Designing a nanobody against ribosomal protein bS20

The target was bS20 from Chlamydiota, a protein of the small ribosomal subunit. The site was a largely helical surface on which charged and nonpolar side chains lie close together.

Target sequence: MAEKEAKKKEKRSTAFKRDLQNRKKRADNRVFKSRVRTAIRRFEEVVAKNEQESVAETLSVVYALMDKGVKKGLYKLNMASRTKSRLAAKAARAK

Starting nanobody sequence: DVQLQASGGGSVQAGGSLRLSCVASQNISDDDLVGWYRQVPGSQRERVALIWVGVEELAGSVEGRFTISRDNAKNSIYLQMNNLKPEDSAVYYCRANIKSIYWGQGTQVTVSS

Backbone model:
């Protein structure tokens, strides 16, 4: 009786720990994606203002974020490459 | 306007360590792009490290030896420099890109062989 109860409680605790880990991973991914959006938005703002040094800095960080997103399994390589190319073209047009 | 005060430079032997500090006169947040640049006389100012939106980017020549960090409660940005080499000798400038670009006054780092 006690051994079956302990096993039952251990199994429920393990399922609870997995649920907490899944919620934390989802929250971490939302934070990461929010940071990517912020970086791209800032890049587009500095491009519109034609601030050349800021364009280079913000683009560099966006590239690093895209690469990190691929490493984390959040972005496919082809999607990250297309995003980088699209933003690089915006930087080139702004001069 | 934002004022940036850099400190922590000095003279060290090769293989030594230094920690540079930069204090901003107003609040900075993770959404503000901040970093360190360095300049040797006669050369262009080169980017050493950036930190923005929780991501650190280090120049290849200092990767693995330098670490950039920030303490937003103290409005401070740090550059921990380990295993220093003579080629790391330069004036180090902190830079913040908040809504405008602000530079610190620089702090000299000299590494003797």
């Amino acid at each position: 009786m006690a051994e079956k109860e302990a096993k039952k409680k251990e199994k429920r605790s393990t399922a609870f720990k997995r649920d907490l880990q899944n919620r934390k991973k989802r929250a971490d991914n939302r934070v990461f994606k929010s940071r990517v959006r912020t970086a791209i938005r800032r890049f587009e703002e500095v491009v519109a203002k034609n601030e050349q040094e800021s364009v280079a800095e913000t683009l560099s960080v966006v590239y690093a974020l895209m690469d990190k997103g691929v490493k984390k399994g959040l972005y496919k390589l082809n999607m990250a490459s297309r995003t980088k190319s699209r933003l690089a073209a915006k930087a080139a047009r702004a001069k | 306007d934002v004022q940036l005060q850099a400190s922590g430079g000095g003279s060290v032997q090769a293989g030594g360590s230094l920690r540079l500090s930069c204090v901003a006169s107003q609040n900075i947040s993770d959404d503000d792009l901040v970093g360190w640049y360095r300049q040797v006389p006669g050369s262009q100012r080169e980017r050493v490290a950036l930190i923005w939106v929780g991501v650190e980017e280090l120049a290849g020549s200092v990767e693995g030896r330098f670490t950039i960090s920030r303490d937003n409660a103290k409005n401070s940005i740090y550059l921990q420099m380990n295993n220093l080499k003579p080629e790391d000798s330069a004036v180090y400038y902190c830079r913040a890109n908040i809504k405008s670009i602000y530079w610190g006054q620089g702090t000299q780092v000299t590494v003797s062989s």

Residues are numbered sequentially along each chain, without an antibody numbering scheme. All structures and effects on binding were computed, not measured, and reflect how a structure prediction model judged the interface. Each trial changed the parent sequence, meaning the best design up to that point, and was compared with it.

The first trial changed leucine 58 to tyrosine in the nanobody's CDR2. The starting design could not be placed reliably on the target, so the leucine had no known partner. The variant ranked far better and became the parent sequence. Tyr58 made no consistent contact with the target, so the contacts do not explain the gain.

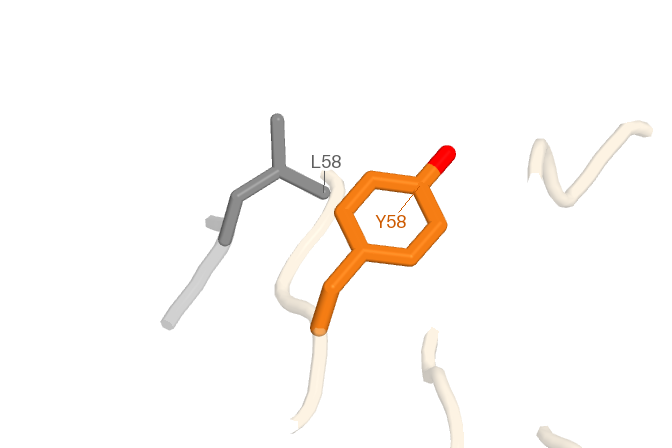
Leucine 58 to tyrosine, with the old side chain gray and the new one orange; target residues, blue in these close-ups, are too distant to appear here. Dashes in these pictures mark polar contacts in a single prediction; the description keeps to bonds found in a majority of the models.

The second trial changed aspartate 30 to asparagine in CDR1, where the aspartate formed a salt bridge with target Arg35. The design scored far below the parent, and its position on the target became uncertain. Asparagine keeps the size of aspartate but lacks its charge, which suggests that this parent relied on the attraction to Arg35.

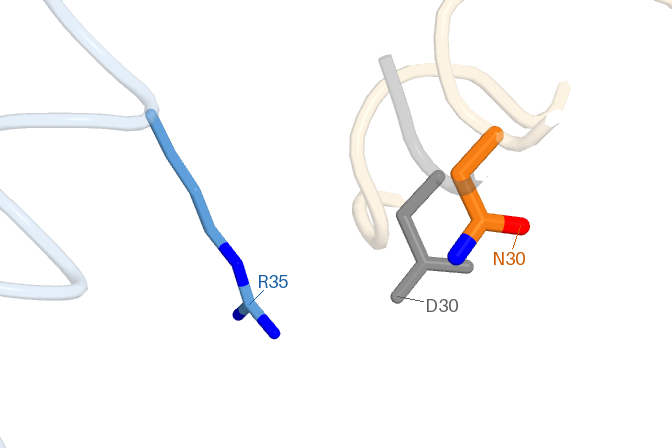
Aspartate 30 to asparagine, shown with target Arg35.

The third trial took leucine 33 to arginine, also in CDR1. The leucine rested against target Glu57. This variant ranked far worse, with no dependable binding geometry predicted. Although arginine can pair with glutamate, a long, charged side chain probably fitted poorly in the space the leucine had filled.

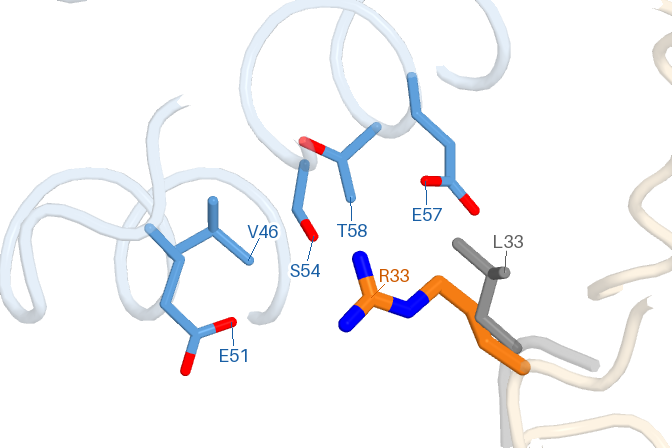
Leucine 33 to arginine, with target Val46, Glu51, Ser54, Glu57 and Thr58.

The fourth trial combined valine 53 to isoleucine with glycine 54 to valine in CDR2. Val53 lay against target Arg35 and Thr38, while Gly54 only grazed target Arg35 and Lys68. The pair scored far below the parent and left the placement unresolved. Added bulk may have crowded the helix, or the loop may have needed glycine's backbone freedom; the two changes could not be separated.

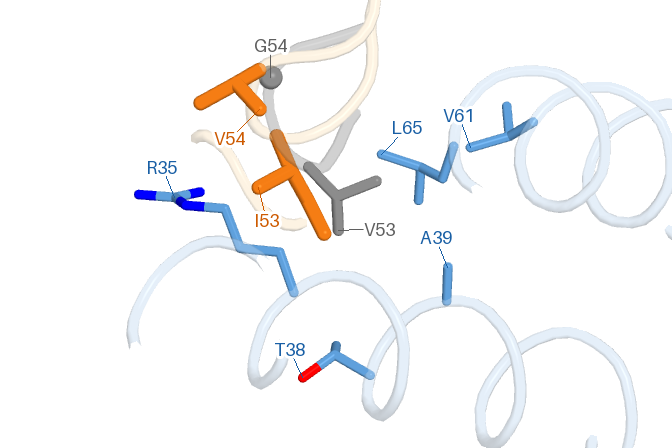
Valine 53 to isoleucine and glycine 54 to valine, with target Arg35, Thr38, Ala39, Val61 and Leu65.

The fifth trial changed tryptophan 52 to leucine and glutamate 57 to leucine, both in CDR2. Trp52 covered target Ala39, Arg42, Thr58 and Val61, and the nanobody's Glu57 touched and hydrogen-bonded to target Ser60. The result ranked far better, and both changes were carried forward. Leu52 now met target Arg42 and Val61, and Leu57 met Ser60 and Val61. Elsewhere, nanobody Asp31 gained a backbone hydrogen bond to target Arg42, Asp32 a salt bridge to the same arginine, and Asn97 a hydrogen bond to target Glu51. The bridge from Asp30 to target Arg35 disappeared, so it was not indispensable in this arrangement. The leucines plausibly gave Val61 a nonpolar cover while leaving room around Arg42, though neither can be credited alone.

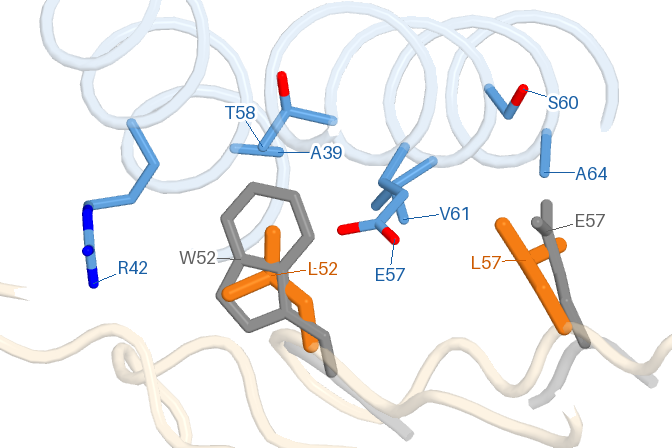
Tryptophan 52 to leucine and glutamate 57 to leucine, with target Ala39, Arg42, Glu57, Thr58, Ser60, Val61 and Ala64.

The sixth trial changed aspartate 31 to isoleucine and aspartate 32 to valine. Asp31 touched target Thr38, formed a salt bridge with Arg41 and made the backbone hydrogen bond to Arg42, with which Asp32 also paired. The variant fell far below the parent and could not be docked with confidence. Nonpolar side chains cannot balance arginine's charge, the likely reason this pair suited CDR1 so poorly.

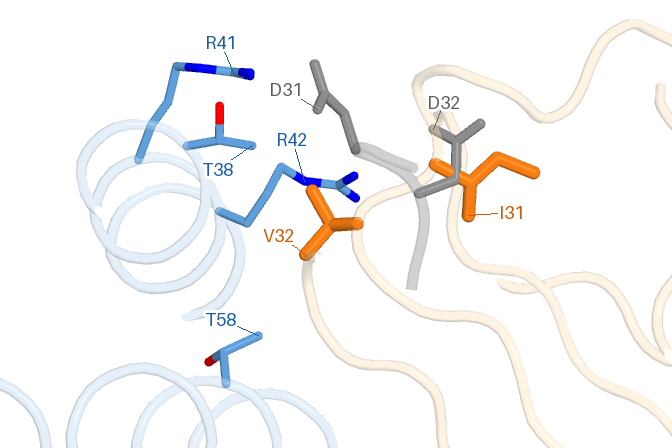
Aspartate 31 to isoleucine and aspartate 32 to valine, superimposed on the parent's pose, with target Thr38, Arg41, Arg42 and Thr58.

In the seventh trial, valine 53 went to aspartate. The valine still sat against target Arg35 and Thr38. The design ranked far worse and had no reliable placement. Despite the neighboring arginine, this position appeared to call for a compact nonpolar group, perhaps because a carboxylate pressed against the helix would lose its surrounding water.

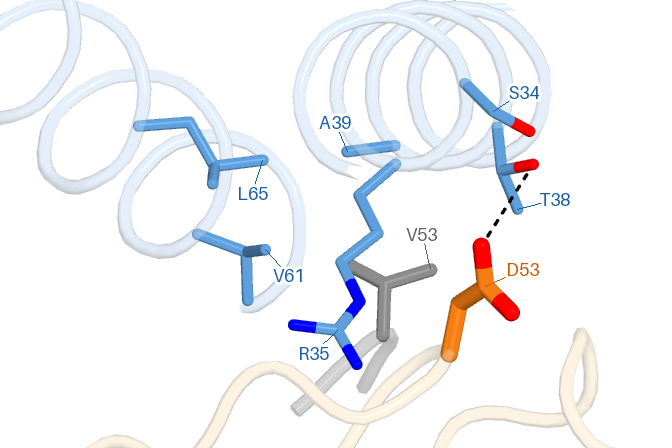
Valine 53 to aspartate, with target Ser34, Arg35, Thr38, Ala39, Val61 and Leu65.

The eighth trial paired leucine 57 to histidine with arginine 95 to valine in CDR3. Leu57 contacted target Ser60 and Val61; Arg95 hydrogen-bonded to target Ser54 and formed a salt bridge with target Glu57. The variant scored far below the parent, and the modelled complex became uncertain. Valine can make neither of arginine's polar interactions, and histidine is a more polar neighbor for Val61, so either change could have been responsible.

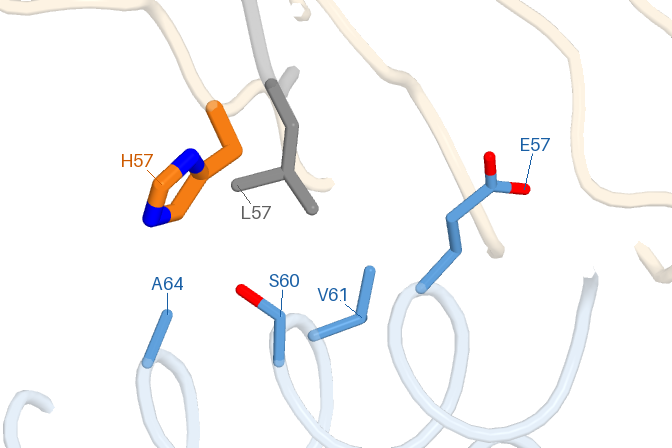
Leucine 57 to histidine, with target Glu57, Ser60, Val61 and Ala64.

The ninth trial changed leucine 50 to tyrosine in CDR2 and lysine 99 to glutamate in CDR3. Leu50 lay against target Glu57, and Lys99 made a backbone hydrogen bond to target Lys49. This design scored above the parent and replaced it. Tyr50 reached target Val61 as well as Glu57, while Glu99 kept the backbone bond. The ring may have extended the packing, and the charge reversal may have eased repulsion near Lys49, but their contributions were not separated.

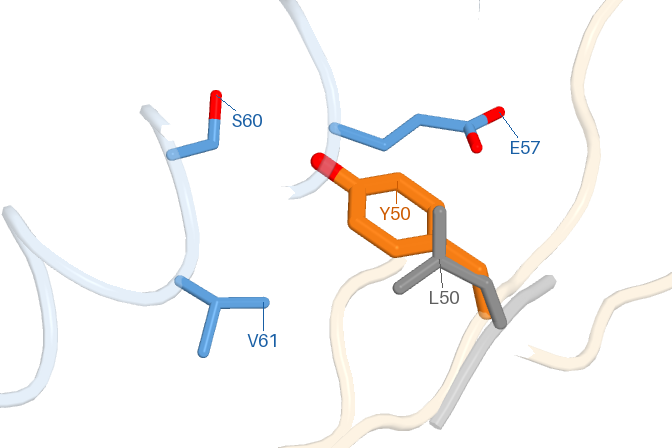
Leucine 50 to tyrosine, with target Glu57, Ser60 and Val61.

The tenth trial changed leucine 52 to phenylalanine and isoleucine 101 to valine. In this parent, Leu52 contacted target Ala39, Arg42 and Val61, and Ile101 in CDR3 contacted target Glu51. The variant ranked worse. Phe52 added target Thr58 to its contacts, whereas Val101 only brushed Glu51 and Ser54. Nanobody Tyr50 gained a hydrogen bond to the backbone of target Glu57 but lost Val61, and Asp32 lost its salt bridge to target Arg42. The larger ring may have displaced these neighbors, although it was not tested alone.

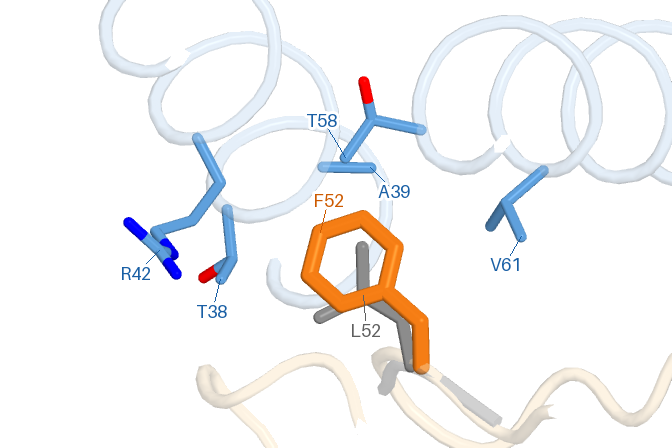
Leucine 52 to phenylalanine, with target Thr38, Ala39, Arg42, Thr58 and Val61.

The eleventh trial combined valine 55 to isoleucine in CDR2 with isoleucine 101 to valine. Val55 touched target Val61 and Leu65, and Ile101 touched target Glu51. The ranking was essentially unchanged, and the parent was retained. Ile55 additionally reached target Lys68, while Val101 again made only slight contact. Unless opposing effects cancelled, both positions tolerated these small changes, which points toward Phe52 as the liability in the previous trial.

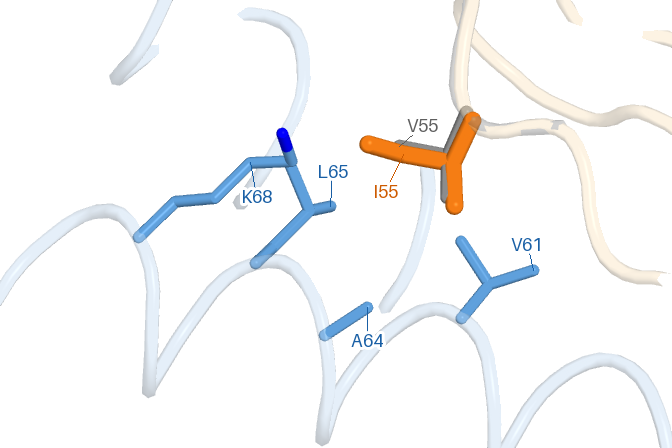
Valine 55 to isoleucine, with target Val61, Ala64, Leu65 and Lys68.

The twelfth trial changed tyrosine 50 to tryptophan and leucine 52 to phenylalanine. Tyr50 lay on target Glu57 and Val61, and Leu52 on Ala39, Arg42 and Val61. Together the changes scored far below the parent. Trp50 touched target Glu57 and hydrogen-bonded to its backbone but missed Val61, while Phe52 again added Thr58. Enlarging both side chains probably overfilled this part of the interface.

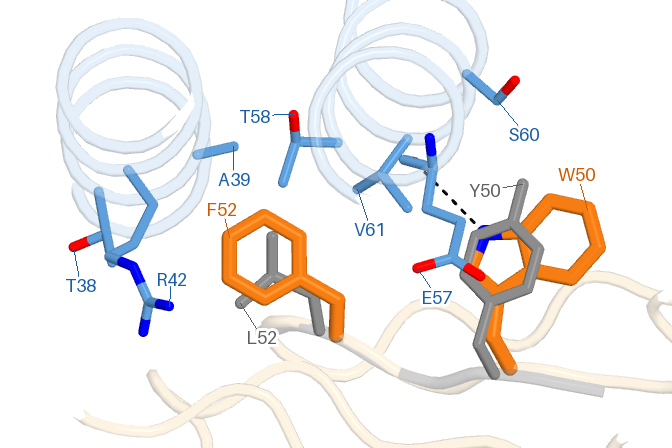
Tyrosine 50 to tryptophan and leucine 52 to phenylalanine, with target Thr38, Ala39, Arg42, Glu57, Thr58, Ser60 and Val61.

The thirteenth trial changed isoleucine 101, which rested on target Glu51, to methionine. The variant ranked about level with the parent and was not carried forward. Met101 only skimmed target Glu51 and Ser54, and nanobody Arg95 lost its hydrogen bond to Ser54. Neither that bond nor close packing at position 101 seemed to count for much.

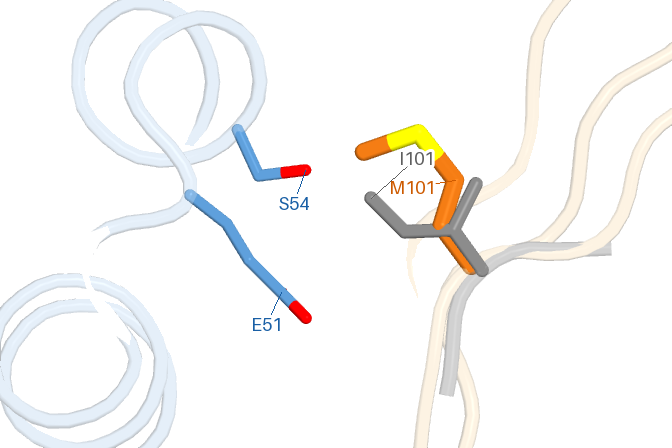
Isoleucine 101 to methionine, with target Glu51 and Ser54.

The fourteenth trial took aspartate 32 to glutamate and leucine 52 to threonine. Asp32 formed its salt bridge with target Arg42, and Leu52 contacted that arginine along with Ala39 and Val61. The design ranked far worse, with no trustworthy placement. Glutamate's extra length may have misplaced the charge, or the smaller, polar threonine may have left the nonpolar patch poorly covered.

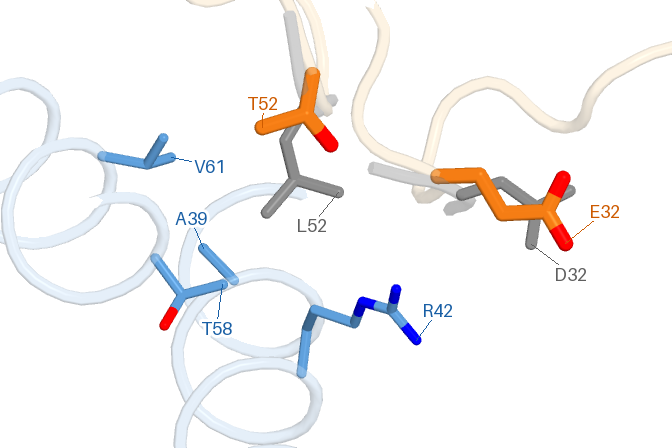
Leucine 52 to threonine, with target Ala39, Arg42, Thr58 and Val61.

The fifteenth trial changed tyrosine 50 to tryptophan and leucine 52 to isoleucine. Both old residues touched target Val61, with Tyr50 also on Glu57 and Leu52 on Ala39 and Arg42. This variant scored below the parent. Trp50 again exchanged Val61 for a hydrogen bond to the backbone of target Glu57, and Ile52 kept Arg42 and Val61 but lost Ala39. The decline was smaller than in the twelfth trial, which differed only at position 52, so beside Trp50 an aliphatic side chain apparently fitted better than a ring.

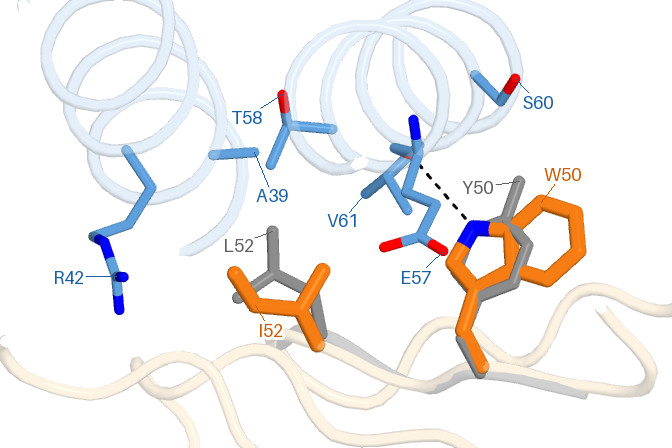
Tyrosine 50 to tryptophan and leucine 52 to isoleucine, with target Ala39, Arg42, Glu57, Thr58, Ser60 and Val61.

The sixteenth trial changed only leucine 52 to tyrosine, at the position facing target Ala39, Arg42 and Val61. It ranked far worse. Tyr52 kept those contacts, but nanobody Asp31 lost target Thr38 and its salt bridge to Arg41, and Asp32 lost its bridge to Arg42. The bulky ring probably pushed CDR1 away from the helix, showing how a side chain can keep its own partners while disturbing others.

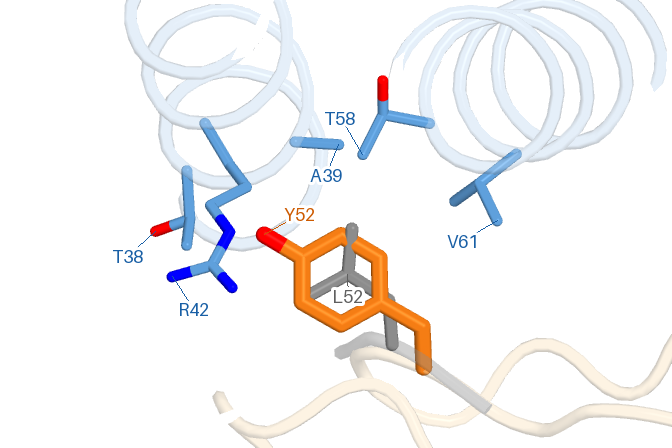
Leucine 52 to tyrosine, with target Thr38, Ala39, Arg42, Thr58 and Val61.

The best design overall came from the ninth trial and carried Tyr50, Leu52, Leu57, Tyr58 and Glu99. It ranked far better than the start, and its interface was predicted with confidence.

Final nanobody sequence: DVQLQASGGGSVQAGGSLRLSCVASQNISDDDLVGWYRQVPGSQRERVAYILVGVELYAGSVEGRFTISRDNAKNSIYLQMNNLKPEDSAVYYCRANIESIYWGQGTQVTVSS

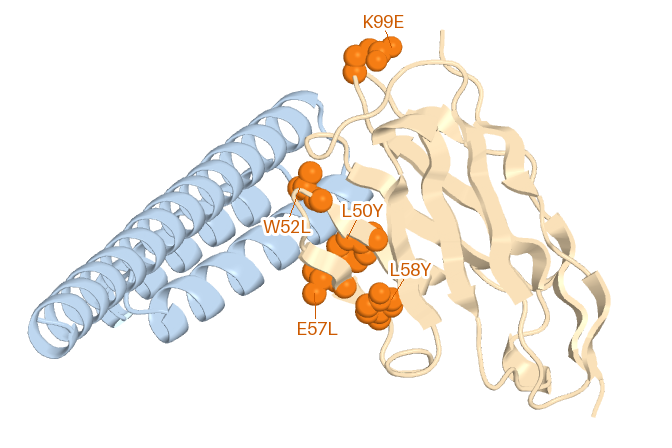
The whole final complex, with the target pale blue, the nanobody pale orange and the side chains that differ from the start as orange spheres.

Against this target, the predictions favored a nonpolar center flanked by complementary charges. Nanobody Tyr50, Leu52, Val55 and Leu57 gathered around target Val61, with a compact Val53 against Arg35 and Thr38. On one flank, nanobody Asp31 and Asp32 paired with target Arg41 and Arg42. On the other, target Glu57 was held by Leu33, Arg95 and the framework residues Tyr37 and Arg47, the last two never varied. Nanobody Asn97 hydrogen-bonded to target Arg42, Glu51 and Ser54, and residues 98 and 99 added backbone bonds. Tyr58 was favored without a clear contact, and positions 55 and 101 appeared to tolerate similar nonpolar residues. The predictions disfavored arginine at 33, aspartate at 53 and aromatic rings at 52, as well as combinations that put tryptophan at 50, enlarged 53 and 54, or removed the charges at 31 and 32 or at 95.